# Side-chain swaps in a minibinder against holo-[acyl-carrier-protein] synthase

The target was holo-[acyl-carrier-protein] synthase from Bacillota.

Target sequence: MIGIGIDITPIERISGMREKYGDKFLEKLLAQGEQGGNAETLAGLWAAKEAVAKALGSGYNGFGPTDICISRDALGAPSVDLRGKAAEIALSRGITTVKLSISHAAGLAVACAVTLE

Starting binder sequence: SPEERRNAREINRLMKEIRRLFARLAKKFKRDGKDPFKELVNLMNQFNAAVAAAGDDDKDLIKALKKFIRKLKAILAQ

Structure prediction before any mutation:
């Protein structure tokens, strides 16, 4: 079974969260070993993790953004590493691969995810 | 099965195209003096409804995604 998800995140929302919560925001967003960045990068990560969570079946369900680690492969394409409960959900549903794509336009981050068996 | 792998590749291709169209539409809505976030959220809600209506059949999902892409392209052309 193929799962799909899409999410849209305003960059200014992320800027506002960083101003309001500082490092607490980053702690809730970033997986262990995951690099942060400017608000544009963080909005991309936020949208990407939301899209992946939707593609897994029901959005965030028993896990949060820190269980989804986004990195870049050797070609610069986004790569997804699922951890904790997110990994357990993926395993239980026979999911072996997560495909992810991210764009920024007009002050927004847009992400799409596909989960494959 | 080879059919399942073929459908998976097609769905992935269509989703990447939808992401690209959303990015182009964000720019268009901004140029048109609209709120790109409000407009894209509305389209995302329609996307989610179309996907839900398609159910679990990969061929029905492919048809729904292609139909949604035609809608996005029509809006972009306005």
């Amino acid at each position: 079974m193929i799962g799909i998800g899409i999410d849209i995140t305003p960059i200014e929302r992320i800027s506002g969260m960083r101003e309001k919560y500082g490092d607490k925001f980053l702690e809730k967003l970033l997986a262990q070993g995951e690099q942060g960045g400017n608000a544009e990068t963080l909005a991309g990560l936020w949208a990407a993790k939301e899209a992946v969570a939707k593609a897994l079946g029901s959005g965030y369900n028993g896990f949060g953004p820190t269980d989804i680690c986004i990195s870049r492969d050797a070609l610069g394409a986004p790569s997804v590493d699922l951890r904790g409960k997110a990994a357990e959900i993926a395993l239980s549903r026979g999911i072996t691969t997560v495909k992810l794509s991210i764009s920024h336009a007009a002050g927004l981050a847009v992400a799409c995810a596909v989960t494959l068996e | 099965s080879p059919e399942e792998r073929r459908n998976a590749r097609e769905i992935n291709r269509l989703m990447k195209e939808i992401r690209r169209l959303f990015a182009r539409l964000a720019k268009k809505f901004k140029r048109d003096g609209k709120d790109p976030f409000k407009e894209l959220v509305n389209l995302m809600n329609q996307f989610n409804a179309a996907v839900a209506a398609a159910g679990d059949d990969d061929k029905d999902l492919i048809k729904a995604l292609k139909k949604f892409i035609r809608k996005l392209k029509a809006i972009l052309a306005q």

All structures, and all verdicts on whether a swap strengthened, weakened or maintained binding, were computed rather than measured.

## Design 1: K16A

K16A scored below the starting binder, which remained the incumbent, the best design so far. Both lysine and alanine at this helix 1 position only grazed the target's S101, so the contacts did not explain the drop.

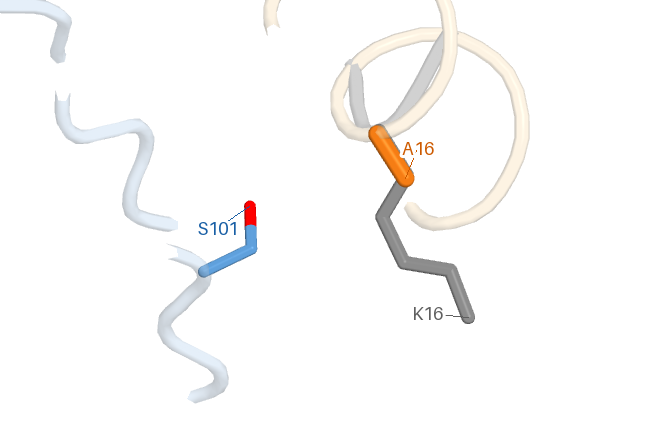
K16A beside the target's S101, with the old side chain in gray, the new one in orange and the target in blue. Dashes in these pictures mark polar contacts in a single prediction; some don't hold up in repeat predictions, and the text doesn't count them.

## Design 2: M44K+F47V

M44K+F47V scored far above the incumbent and replaced it. On helix 2, lysine lay against the target's I6 and I8 as methionine had, presumably using the hydrocarbon part of its side chain, although it brought a positive charge near the target's K54. Valine kept phenylalanine's contact with target I6 but no longer reached I4. Elsewhere, binder A8 met target L116, and binder M15 took over from F22 against target I6.

A smaller residue at 47 may have let the helices settle more comfortably, but neither swap was tested alone.

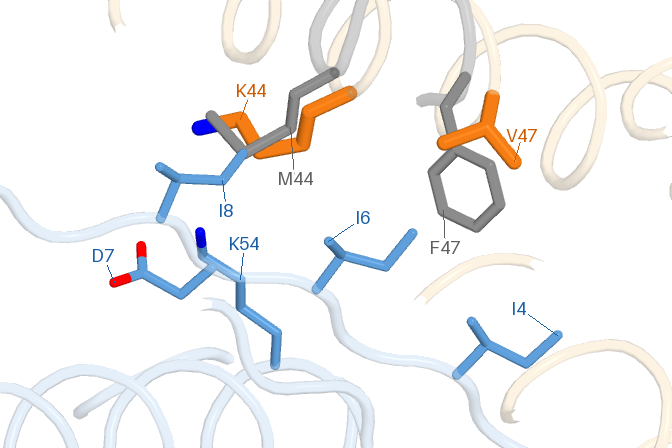
M44K+F47V with the target's I4, I6, I8 and K54.

## Design 3: R19N+F22L

With R19N+F22L added, the design scored above the incumbent, and both helix 1 swaps were carried forward. Arginine had stretched across the target's S101, I102, S103, V110 and C112, hydrogen-bonding to the serines. The shorter asparagine kept a bond to S103 and bonded to the target backbone at S101 and V110. Leucine at 22 stayed against target V110 but gave up I8.

An amide can both donate and accept hydrogen bonds, which suits accessible backbone groups on a strand. That may have helped here, though the leucine's share was unknown.

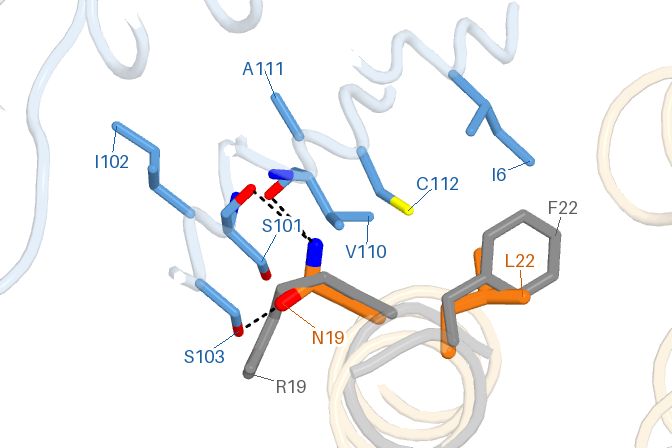
R19N+F22L with the target's S101, S103, V110 and C112.

## Design 4: L22F+V51Y

L22F+V51Y scored about level with the incumbent and was not kept. Restoring phenylalanine recovered the contact with target I8. On helix 2, where valine had touched only target I4, tyrosine also covered I2 and G3 and hydrogen-bonded to the backbone of I2. The broader footprint brought no clear gain in predicted binding.

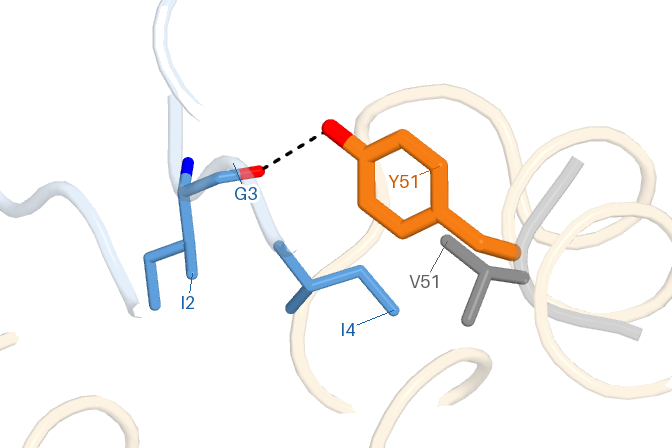
V51Y with the target's I2, G3 and I4.

## Design 5: M15F+N19R

The design carrying M15F+N19R scored far below the incumbent and was discarded. Binder M15 had nestled among the target's I4, I6, C112 and V114, while binder N19 had supplied hydrogen bonds one helical turn away. After the swaps, the binder could not be placed reliably on the target, leaving no new contacts to interpret.

Arginine had been accommodated at 19 in the starting binder. This cast some suspicion on the rigid ring at 15, although the combined bulk could also have been responsible.

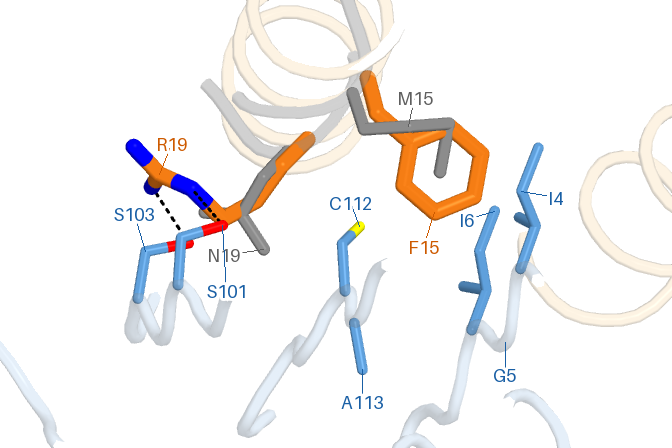
M15F+N19R with the target's I4, I6, S101, S103 and C112.

## Design 6: L40V

On its own, L40V scored far below the incumbent, so leucine stayed. Both side chains touched the target's I8 from helix 2, and the binder's neighboring V41 now touched it too. These contacts offered little explanation for so large a loss. Valine is shorter, branches nearer the backbone and favors helices less than leucine, so looser packing or a less stable helix was plausible.

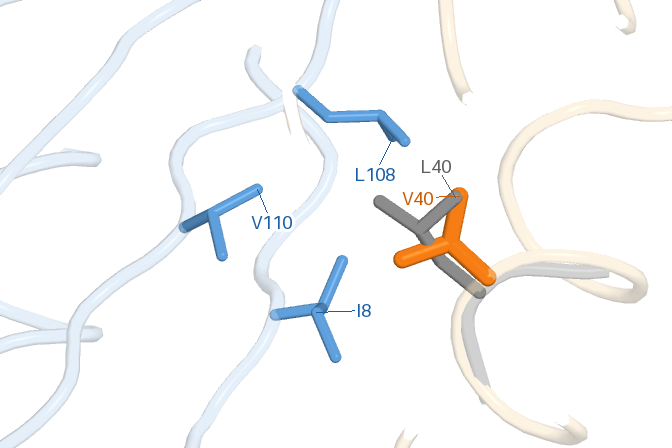
L40V with the target's I8, L108 and V110.

## Design 7: A26G+P36L

A26G+P36L scored far below the incumbent, and neither swap was retained. In helix 1, A26 had sat at the fringe of the target's A105, A106 and L108, while P36 in helix 2 had rested against target A106. The altered binder had no dependable predicted position.

Glycine tends to loosen a helix, and replacing proline with leucine removes a backbone restraint while adding bulk. Either could have disturbed the part of the binder facing this target loop.

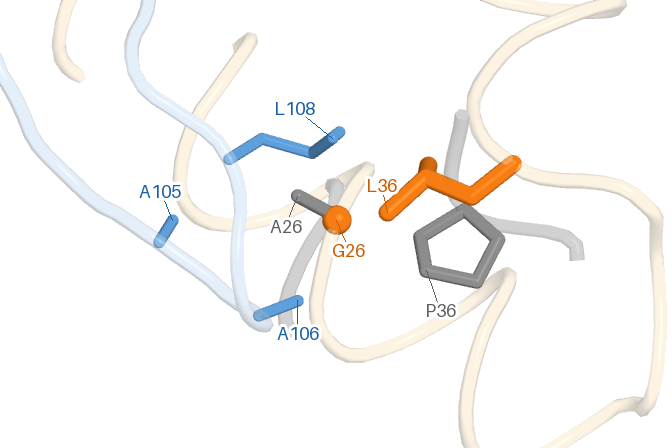
A26G+P36L with the target's A105, A106 and L108.

## Design 8: A26G+F37I

The pairing A26G+F37I also scored far below the incumbent and was dropped. The ring of binder F37, on helix 2, had covered a hydrophobic patch formed by the target's I8, P10 and L108. No trustworthy arrangement of the new complex emerged.

Isoleucine may have been too small to span that patch. However, this design shared A26G with the previous one, so the glycine alone could have accounted for both losses.

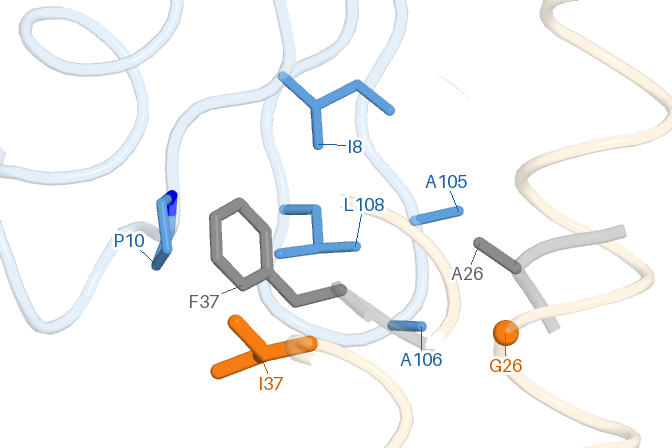
A26G+F37I with the target's I8, P10, A105, A106 and L108.

## Design 9: N12V

N12V scored above the incumbent and took its place. Asparagine at this helix 1 position had contacted only the target's K99. Valine preserved that contact and also reached the target's V114 and L116.

Because the swap came alone, the gain could be assigned to it. The likely reason was that a compact nonpolar side chain matched these hydrophobic strand residues better than an amide, which is costly to withdraw from water without a hydrogen-bond partner.

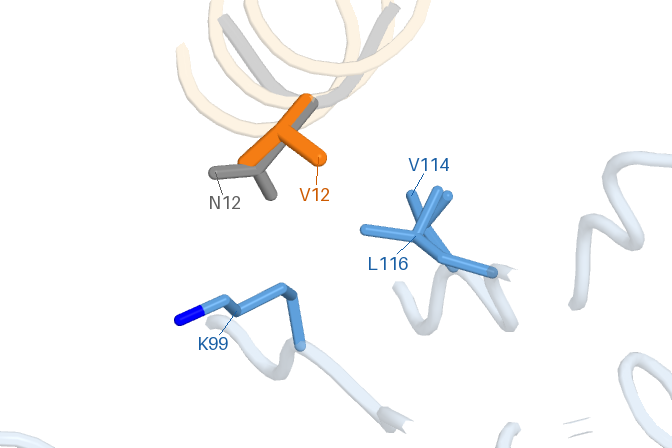
N12V with the target's K99, V114 and L116.

## Design 10: A8S

A8S scored about the same as the incumbent, which kept its alanine. Early in helix 1, either residue leaned on the target's L116, and serine's hydroxyl formed no hydrogen bond with the target. The position appeared to accept either small side chain.

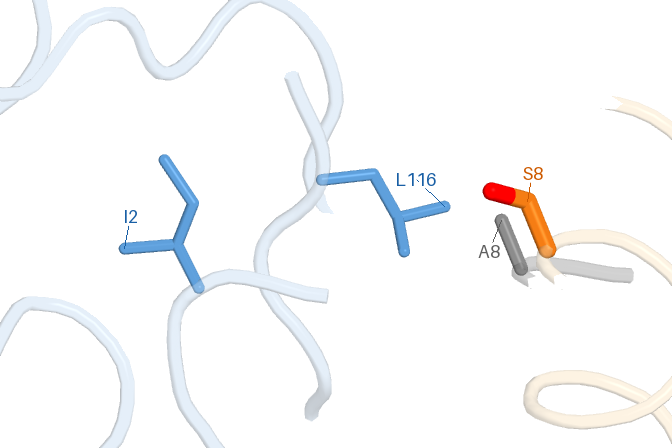
A8S with the target's I2 and L116.

## Design 11: L40F+L61Y

Together, L40F+L61Y scored far below the incumbent and were set aside. Phenylalanine at 40 kept the contact with target I8 and added L108. On helix 3, tyrosine at 61 lay against target M1, whereas leucine had met I4. Helix 1 changed partners too: binder I11 left target I2 for M1 and V114, and binder V12 lost target V114 and L116.

The larger rings may have nudged the binder out of its preferred seating, though the blame could not be divided between them.

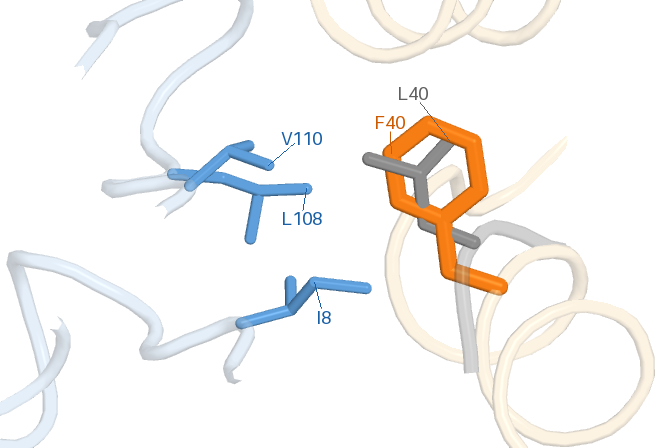
L40F with the target's I8, L108 and V110.

## Design 12: K30E+D58K

The charge reversals K30E+D58K scored on a par with the incumbent and were not adopted. Glutamate at 30, in helix 1, touched the target's A106 just as lysine had. Lysine at 58, in helix 3, made fuller contact with target I2 than aspartate had. Both target partners were uncharged, which may explain the indifference.

Meanwhile, binder V12 lost target V114 and L116, and binder M15 lost target I4. New contacts from binder I11 to target V114, and from M15 to target K99 and L100, may have compensated.

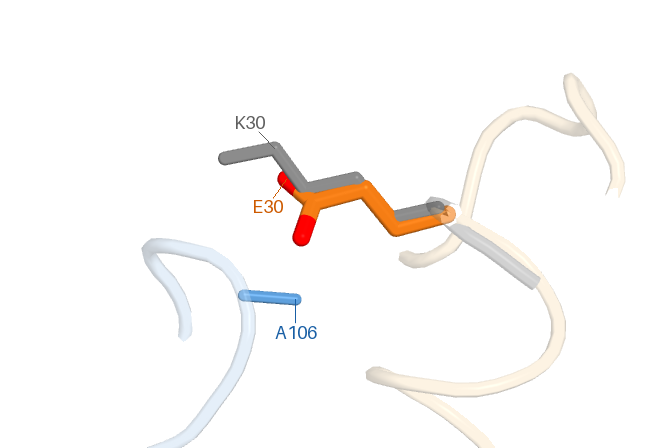
K30E with the target's A106.

## Design 13: A23L+D56I

A23L+D56I scored far below the incumbent, which stood unchanged. Binder A23, on helix 1, had only skimmed the target's S103 and A105, and D56, in a binder loop, had rested on target M1. The new complex was too uncertain for its contacts to be read.

Light contact need not mean spare room, and leucine may have wedged the surfaces apart. Alternatively, isoleucine may have suited the loop less well than aspartate.

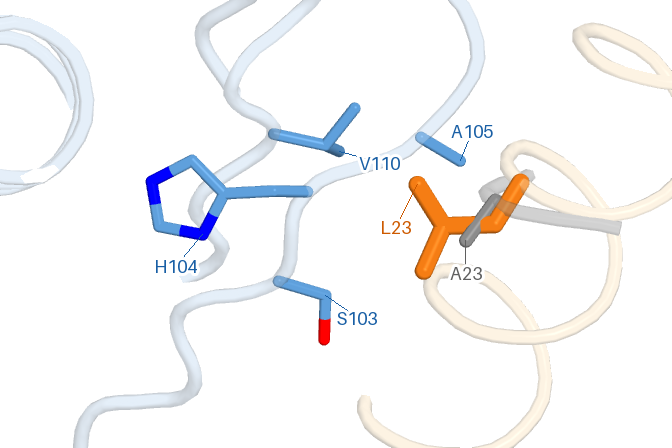
A23L with the target's S103, H104, A105 and V110.

## Design 14: M15Y

The single swap M15Y scored below the incumbent, so methionine was retained. Tyrosine met the same target residues, I4, I6, C112 and V114, and binder N19 even gained a hydrogen bond to target S101. The contacts alone thus gave no reason for the decline.

Flexible methionine probably fitted this hydrophobic surface better than a rigid ring with a polar tip. That reading also agreed with the earlier design containing M15F.

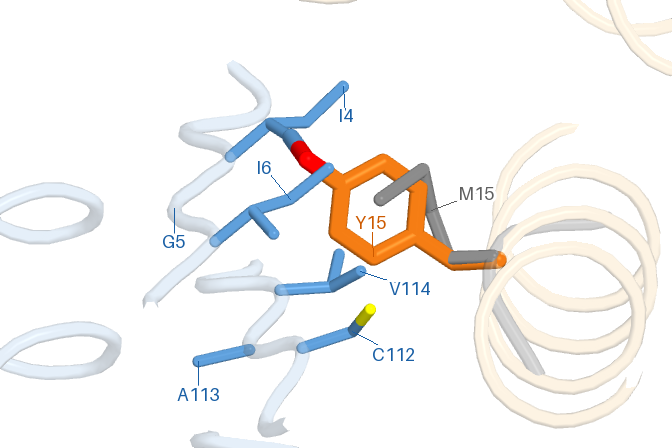
M15Y with the target's I4, I6, C112 and V114.

## Design 15: K27D

K27D scored roughly even with the incumbent and was not carried forward. Lysine on helix 1 had lain against the target's A105, whereas aspartate hydrogen-bonded to the backbone of target A106. Binder A26 picked up the A105 contact, but binder N19 lost its bond to the backbone of target S101. The gains and losses may simply have cancelled.

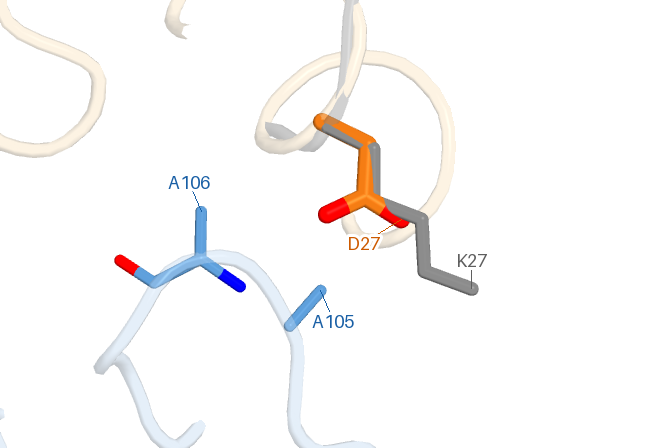
K27D with the target's A105 and A106.

## Design 16: K44L+L65V

With K44L+L65V, the design scored below the incumbent and was not kept. Leucine at 44 preserved the contacts with the target's I6 and I8 and removed the positive charge near target K54. At 65, on helix 3, both leucine and valine were only marginally in reach of target I4.

Binder I11, V12 and M15 changed partners as they had in design 12, where there was no net penalty, so those shifts were not a sufficient explanation. Valine may have weakened the binder's own packing, or lysine may have suited position 44 better than its charge suggested.

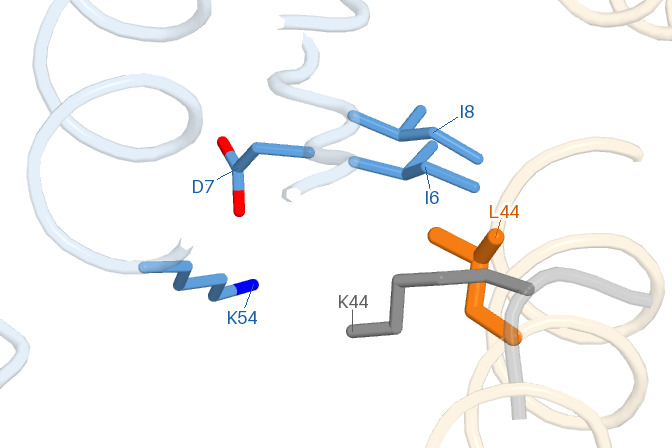
K44L with the target's I6, D7, I8 and K54.

## The resulting binder: N12V+R19N+F22L+M44K+F47V

Design 9 was the best overall, combining its own swap with those of designs 2 and 3. It scored far above the starting binder, and its interface was predicted with confidence.

Final binder sequence: SPEERRNAREIVRLMKEINRLLARLAKKFKRDGKDPFKELVNLKNQVNAAVAAAGDDDKDLIKALKKFIRKLKAILAQ

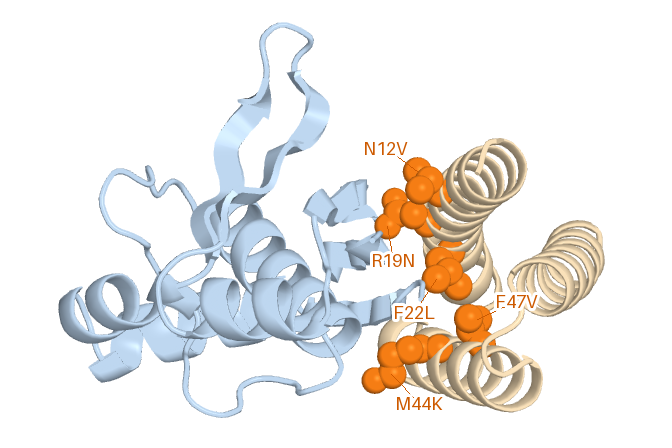
The whole final complex, with the target in pale blue, the binder in pale orange and the side chains that differ from the start as orange spheres.

## What this target wanted from a binder

The predictions favored closely fitted, mostly nonpolar side chains over the target's hydrophobic strands. On binder helix 1, that meant a compact valine at 12 against target K99, V114 and L116, and a flexible methionine at 15 among target I4, I6, C112 and V114. Asparagine at 19, introduced together with leucine at 22, supplied hydrogen bonds to the target's S103 and nearby backbone.

On helix 2, the favored binder kept an aromatic F37 over target I8, P10 and L108, and leucine at 40 against I8. The largest predicted gain came from pairing a long lysine at 44 with a small valine at 47, both beside target I6. Binder V51 and L61 covered target I4, while binder positions 8, 27, 30 and 58 tolerated the polar or charged swaps tried.

The predictions argued against alanine at 16, tyrosine at 15 and valine at 40. They also disfavored M15F+N19R, L40F+L61Y, A23L+D56I, K44L+L65V and both pairs containing A26G, without isolating the swap responsible. Extra bulk, contacts or hydrogen bonds were no guarantee of stronger predicted binding.